# Mutations in a minibinder designed against LPC_0273

The target is the UPF0145 protein LPC_0273 from Legionella pneumophila.

Target sequence: MTMMITTGNSFEGKVIKQYLGIVRGIVVRSPTISQGLMGGLKSIVGGKIGAYSQMCEHAREEAFQLMIEHAQALNANGIIAMRYDTGEIGQAGTEVLCYGTAVII

Starting binder: ERYVREHIRVLPNGDEIIEVTPIDSREAFEAAIAAAPAEPDPELGRGIAPITVDENGDRVTDIFVKLQ

Predicted complex (target, then binder):
């Protein structure tokens, strides 16, 4: 099923038929294992920077798909006002959050 | 295994629109990856198409992702 997502408050040419509320995906990454391995490689040109970008993109992509699964469970076909956020959770590591408002369009 | 296309449009005002569509087979997914550079991440299995500008002036790209 196709899911339409926007960082905006509407989709051009579409009418929001129903608002289904907040949906979110949350991923917690361990800061010790990932940062320790990849951090030590940061001083080497090229692939090390790419490896860090890929690790960050893994967490964002997983959070994004979890948000979509939440919306699908509500029978949504759209998500508006989509945002990412991050935060530290003490010793647990870094939280990556993706959230938005599920809608039917 | 599940595969998706994330079609991303960035509007002139900076808002993004993302259309997430299933890819029906591993063969279709691999063909899409072959047309776009894959990042070196065997667990994610993704490719990112070059950014282009469409007829409306939107910046457009695709990301192809293997889901768990």

All structures and outcomes below are computed predictions, and none has been measured in an experiment.

## D15Y, E16N and E19L

These binder mutations give a large predicted loss against the starting design, which remains the baseline. Y15 rests against target G8 but gives up the aspartate's hydrogen bond to target T7. N16 keeps the backbone bonds to target T6 and T7, and L19 still touches target T2 and M4, making D15Y the likeliest cause.

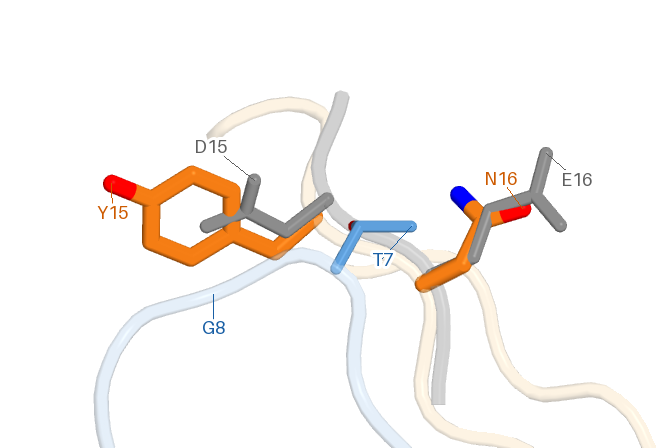
Binder E16N and D15Y beside target T7 and G8, with old side chains gray, new ones orange and target residues blue. The close-ups each come from a single predicted structure, whose polar contacts are dashed; the text goes by what most predictions agree on, which may be fewer bonds.

## D15Y, E16Y and V65R

Predicted binding is much weaker for this candidate. It has no reliable pose, so the fate of the contacts with target T6, T7 and E61 is unknown. D15Y is again a suspect, though it is not isolated.

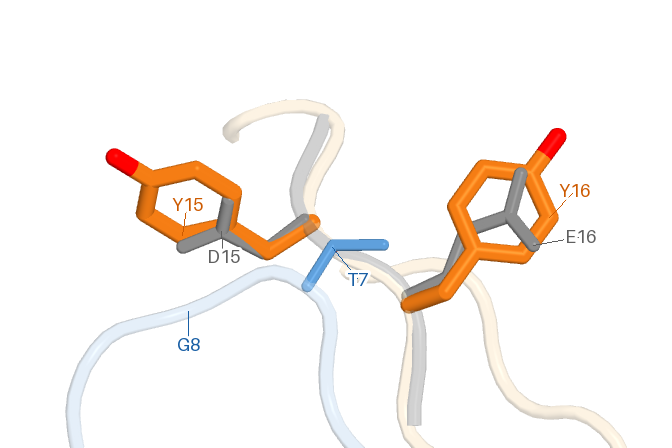
Binder E16Y and D15Y with target T7 and G8.

## R2W, E6R and V65M

Computed binding goes down with this combination. R6 replaces a like-charge pairing with a salt bridge to target E61, but drops the hydrogen bond to target Q65. M65 still touches target E61, and W2 finds no lasting partner. Binder V20 loses target F64 and I68, which may offset the better charge match.

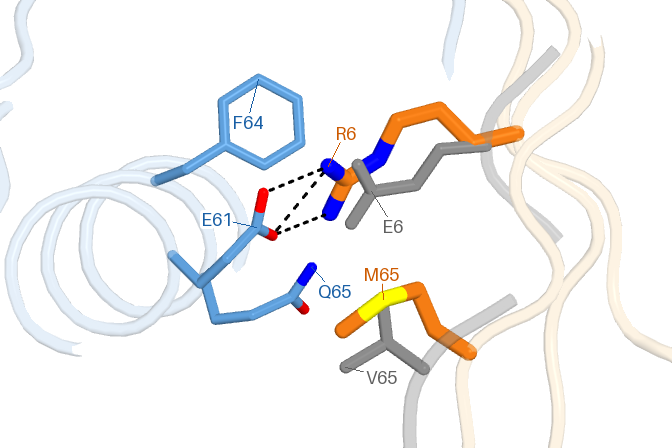
Binder E6R and V65M near target E61, F64 and Q65.

## E6Q, I17E and R46E

Predicted binding is essentially unchanged, and the baseline stays. In a shifted pose, Q6 hydrogen-bonds to target E61, while E17 stays against target F11 and bonds to the backbone of target E12. These additions may balance the loss of the salt bridge from binder R46 to target E57.

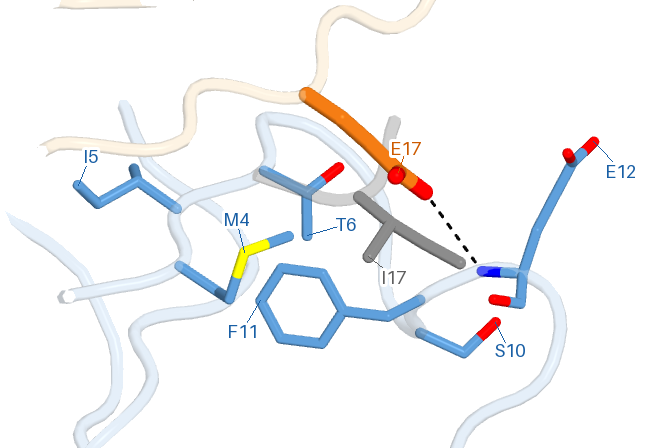
Binder I17E among target T6, S10, F11 and E12.

## E6R, I17F and V20L

The modelled interaction gets slightly weaker. R6 pairs with target E61, the larger F17 reaches target T6 as well as F11, and L20 trades side-chain contact with target F64 for M3. Binder E19 and V65 lose target M4 and E61, respectively, so the added bulk seems mainly to redistribute contacts.

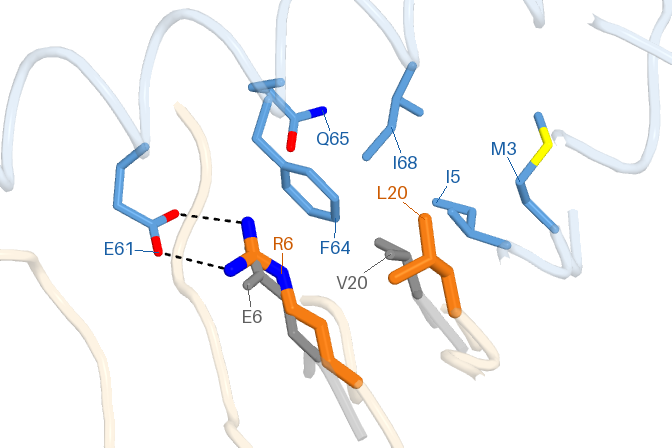
Binder V20L and E6R with target M3, I5, E61, F64 and I68.

## E19D, E39T and R46Y

This candidate shows a large predicted loss and cannot be placed reliably on the target. Tyrosine cannot reproduce the salt bridge from R46 to target E57, and D19 shortens a side chain that lay against target T2 and M4. Either could matter, whereas binder E39 had no stable contact to lose.

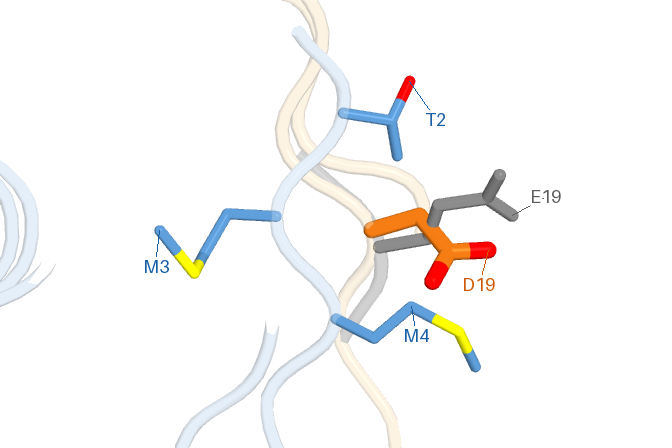
Binder E19D beside target T2, M3 and M4.

## I17V and P22D

Predicted binding is stronger with this pair, which becomes the baseline. The smaller V17 retains contact with target F11. D22 touches target M1, as proline did, and adds a hydrogen bond between their backbones. Proline lacks an amide hydrogen, so replacing it plausibly extends the pairing of the binder's second strand with the target's N-terminal strand, although neither mutation is tried alone.

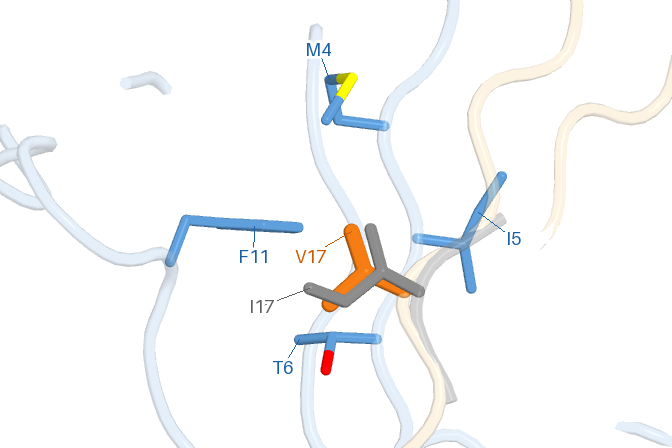
Binder I17V with target M4, I5, T6 and F11.

## I18M, D41I and L67H

Together these mutations bring a predicted loss. M18 keeps target I5 and F64 and reaches M55, I41 meets target K42, and H67 hydrogen-bonds to target Q65. However, the pose shifts: binder E6 leaves target F64 and Q65, and binder D15 loses its bond to target T7. The new contacts apparently do not compensate.

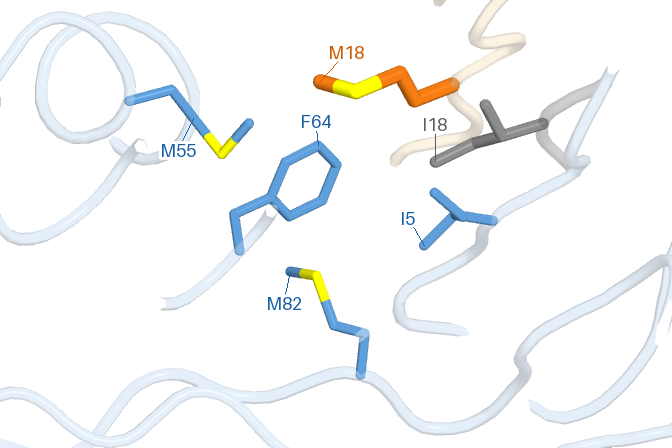
Binder I18M among target I5, M55, F64 and M82.

## D15Y, D22M and V65R

Computed binding goes down sharply. No dependable pose emerges to show what becomes of the contacts with target T7, M1 and E61. Large predicted losses have now accompanied D15Y in three combinations, suggesting that the aspartate's bond to target T7 matters.

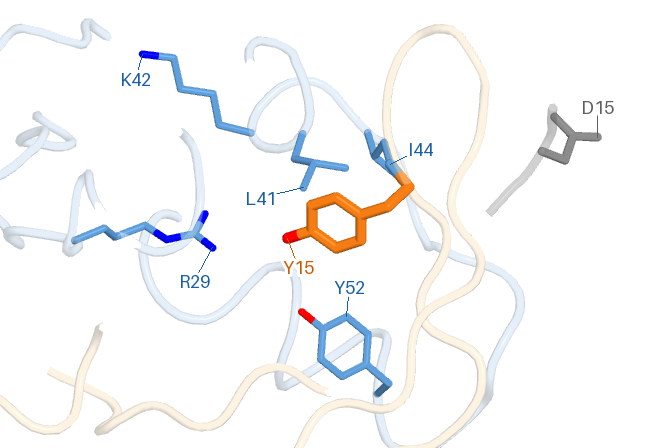
Binder D15Y, with the old binder overlaid on the new pose, and target R29, L41, K42, I44 and Y52.

## E6R, G47W and I63R

A slight predicted gain makes this candidate the baseline. R6 forms a salt bridge with target E61 and stays against F64, although binder V20 loses its contacts with target I5, F64 and I68. W47 and R63 do not consistently touch the target. The charge reversal is a plausible contributor, but E6R also appears in earlier predicted losses, so any benefit seems to depend on context.

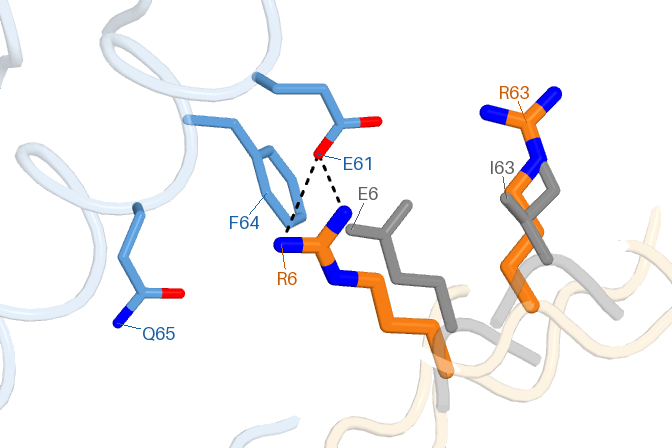
Binder E6R and I63R with target E61, F64 and Q65.

## A36G, I48V, D58N and V65R

The modelled interaction gets stronger, and all four mutations are carried forward. V65 has no persistent contact in the preceding baseline, whereas the longer, positive R65 lies against target E61 and forms a salt bridge with it. The other three positions make no stable contact, so R65 is the most likely contributor. Its earlier appearances both came with D15Y and without R6.

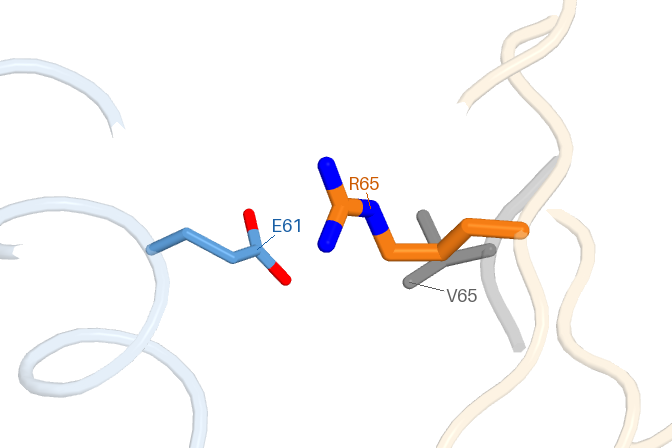
Binder V65R beside target E61.

## E16M, E19D and E43A

Predicted binding is weaker than the new baseline's. M16 preserves the backbone bonds to target T6 and T7, while the shorter D19 keeps target M4 but loses T2. A43 touches target Q54 in place of a backbone hydrogen bond to target H58. Either lost contact could contribute.

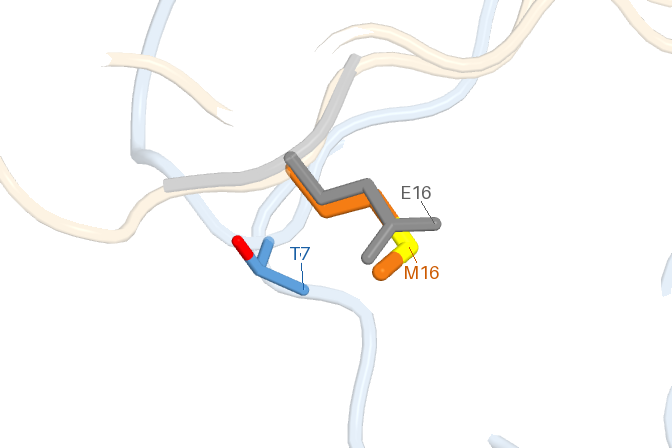
Binder E16M next to target T7.

## E16M, E19D, P37G and P42E

Computed binding holds about level, so the baseline is retained. M16 again keeps its backbone bonds, D19 only grazes target M3 and M4, and G37 and E42 have no steady partners. Comparison with the previous candidate suggests that E43A was costly there, or that the proline replacements compensate here.

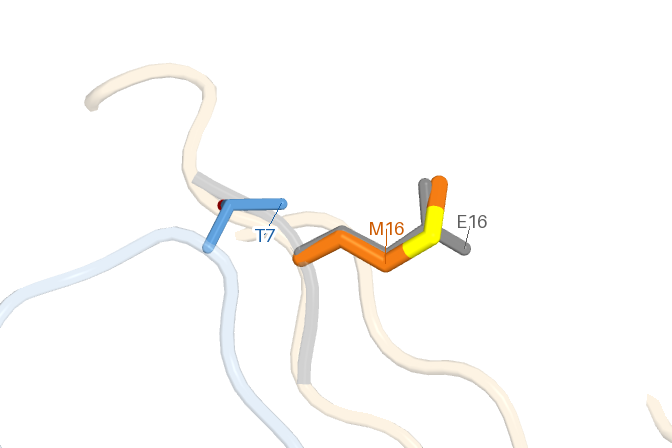
Binder E16M and target T7.

## R6V, E16I, E43P and R65V

The modelled interaction gets much weaker. Neither valine holds a target contact, so both salt bridges to target E61 disappear, along with R6's contact with target F64. I16 and P43 retain their backbone hydrogen bonds, which points to the arginines as the main loss, though binder D15 also loses its bond to target T7.

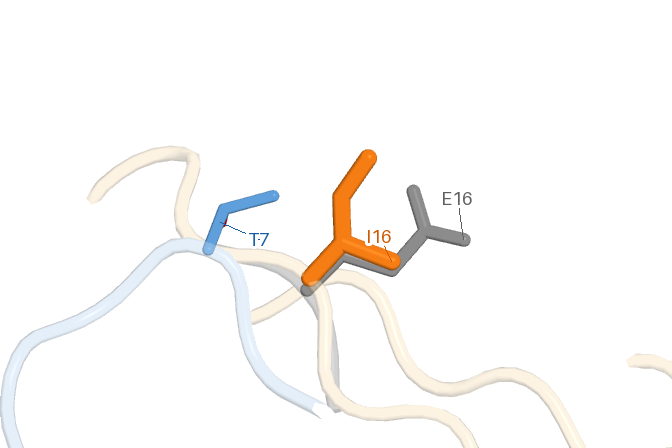
Binder E16I beside target T7.

## V17E, E19L and D22F

This set produces a predicted loss. E17 only brushes target F11 and nearby residues, where valine sat against F11, and L19 keeps target T2 but loses M4. F22 preserves the backbone bond to target M1, so looser side-chain packing along the strand is a reasonable explanation.

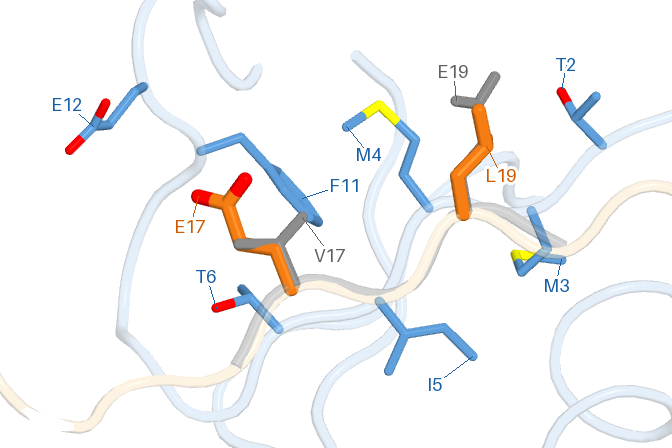
Binder V17E and E19L with target T2, M4, T6 and F11.

## V17D and L44D

With these two aspartates, computed binding goes down. D17 exchanges contact with target F11 for a hydrogen bond to target T6. D44 loses leucine's contact with target E57, perhaps through charge repulsion, and binder R65 loses its salt bridge to target E61.

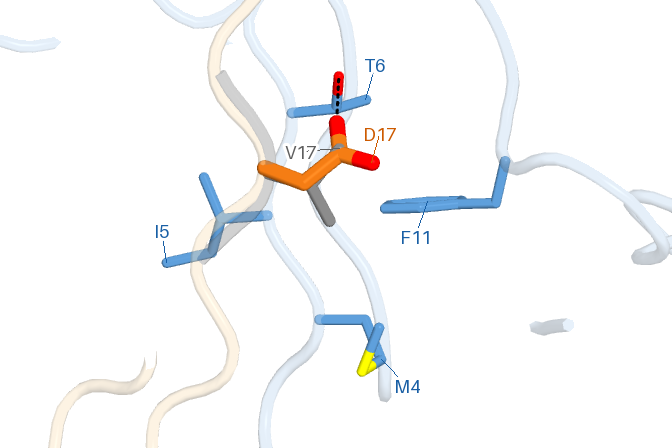
Binder V17D among target M4, I5, T6 and F11.

## R6L, V17E, D22F and L67P

Predicted binding is far weaker. L6 loses target E61 and F64, while P67 loses target Q65 and may distort its own strand. E17 still touches target F11 and F22 keeps the backbone bond to target M1, so the damage probably lies mostly against the target helix.

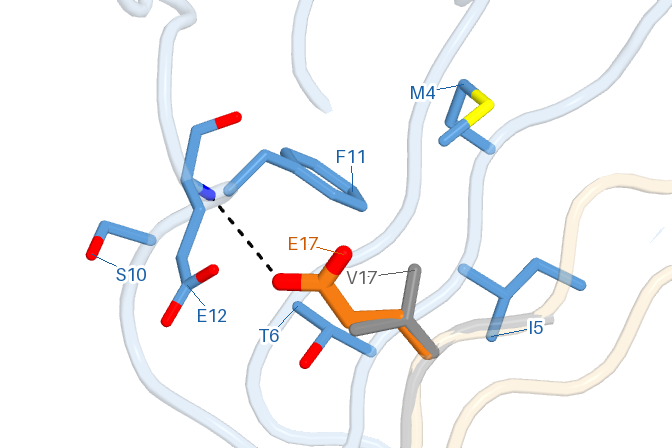
Binder V17E near target T6, S10, F11 and E12.

## E16Y, I18F and E19Y

The modelled interaction gets weaker with these aromatic residues. Y16 and F18 keep their backbone bonds, and F18 adds side-chain contacts with target I5 and M82. However, Y19 loses target T2, binder D22 no longer rests against target M1, and binder E43 loses its bond to target H58. The rings may disturb the surrounding fit.

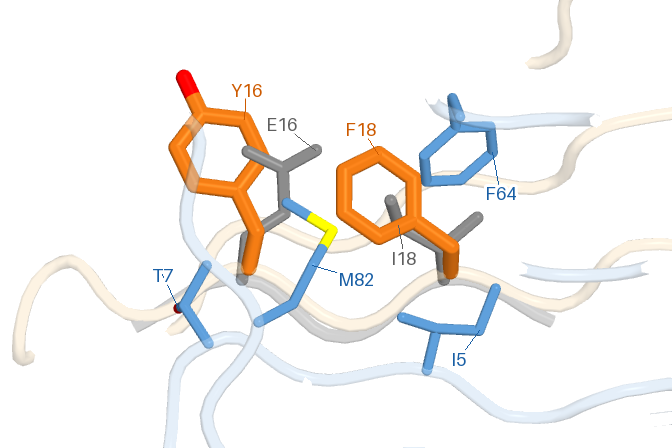
Binder I18F and E16Y with target I5, T7, F64 and M82.

## R6L and L44D

This pair gives a predicted loss. L6 stays against target F64 but cannot form the salt bridge to target E61, and D44 again loses target E57. Both changes plausibly suit this acidic surface less well, though their effects cannot be separated.

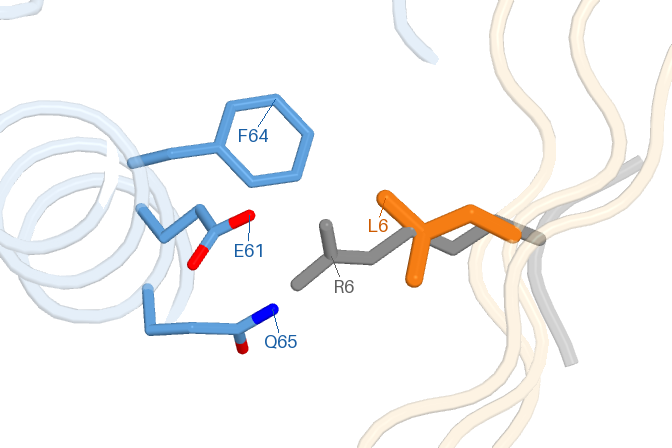
Binder R6L beside target E61, F64 and Q65.

## The design with E6R, I17V, P22D, A36G, G47W, I48V, D58N, I63R and V65R

The best design overall carries these nine mutations. Its predicted binding is much stronger than that of the starting binder, and its interface is modelled with confidence.

Final binder: ERYVRRHIRVLPNGDEVIEVTDIDSREAFEAAIAAGPAEPDPELGRWVAPITVDENGNRVTDRFRKLQ

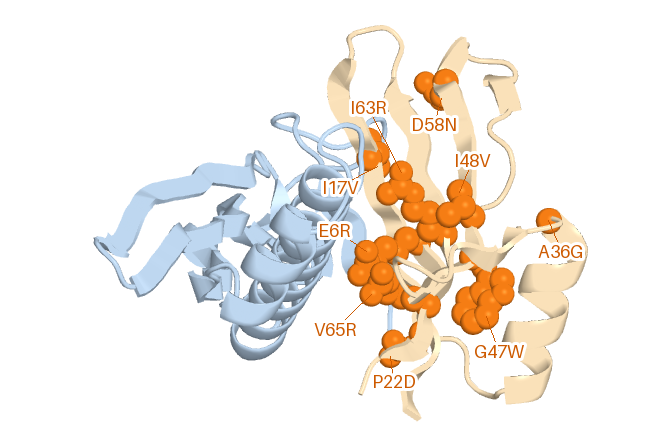
The whole final complex, with the target pale blue, the binder pale orange and side chains that differ from the start as orange spheres.

The predictions favor a binder strand paired with the target's N-terminal strand, with backbone bonds from binder positions 16, 18, 20 and 22 to target T7, I5, M3 and M1, respectively. Position 16 keeps these bonds with varied side chains, and position 22 forms its bond with aspartate or phenylalanine in place of proline. Along this strand, the favored side chains are aspartate at 15 for target T7, glutamate at 19 against target T2 and M4, and compact hydrophobic residues: V17 on target F11, and I18 and V20 on target F64.

Against the target helix, the predictions favor arginines at binder positions 6 and 65, both paired with target E61. They are supported by binder L44 on target E57, binder L67 on target Q65, and a backbone hydrogen bond between binder E43 and target H58.

The predictions disfavor tyrosine at binder position 15, aspartate at 44, removal of the arginines at 6 and 65, and loading the paired strand with aromatic rings. Acidic residues at 17 bring no predicted gain. Because every candidate combines mutations, each of these single-position preferences remains an inference.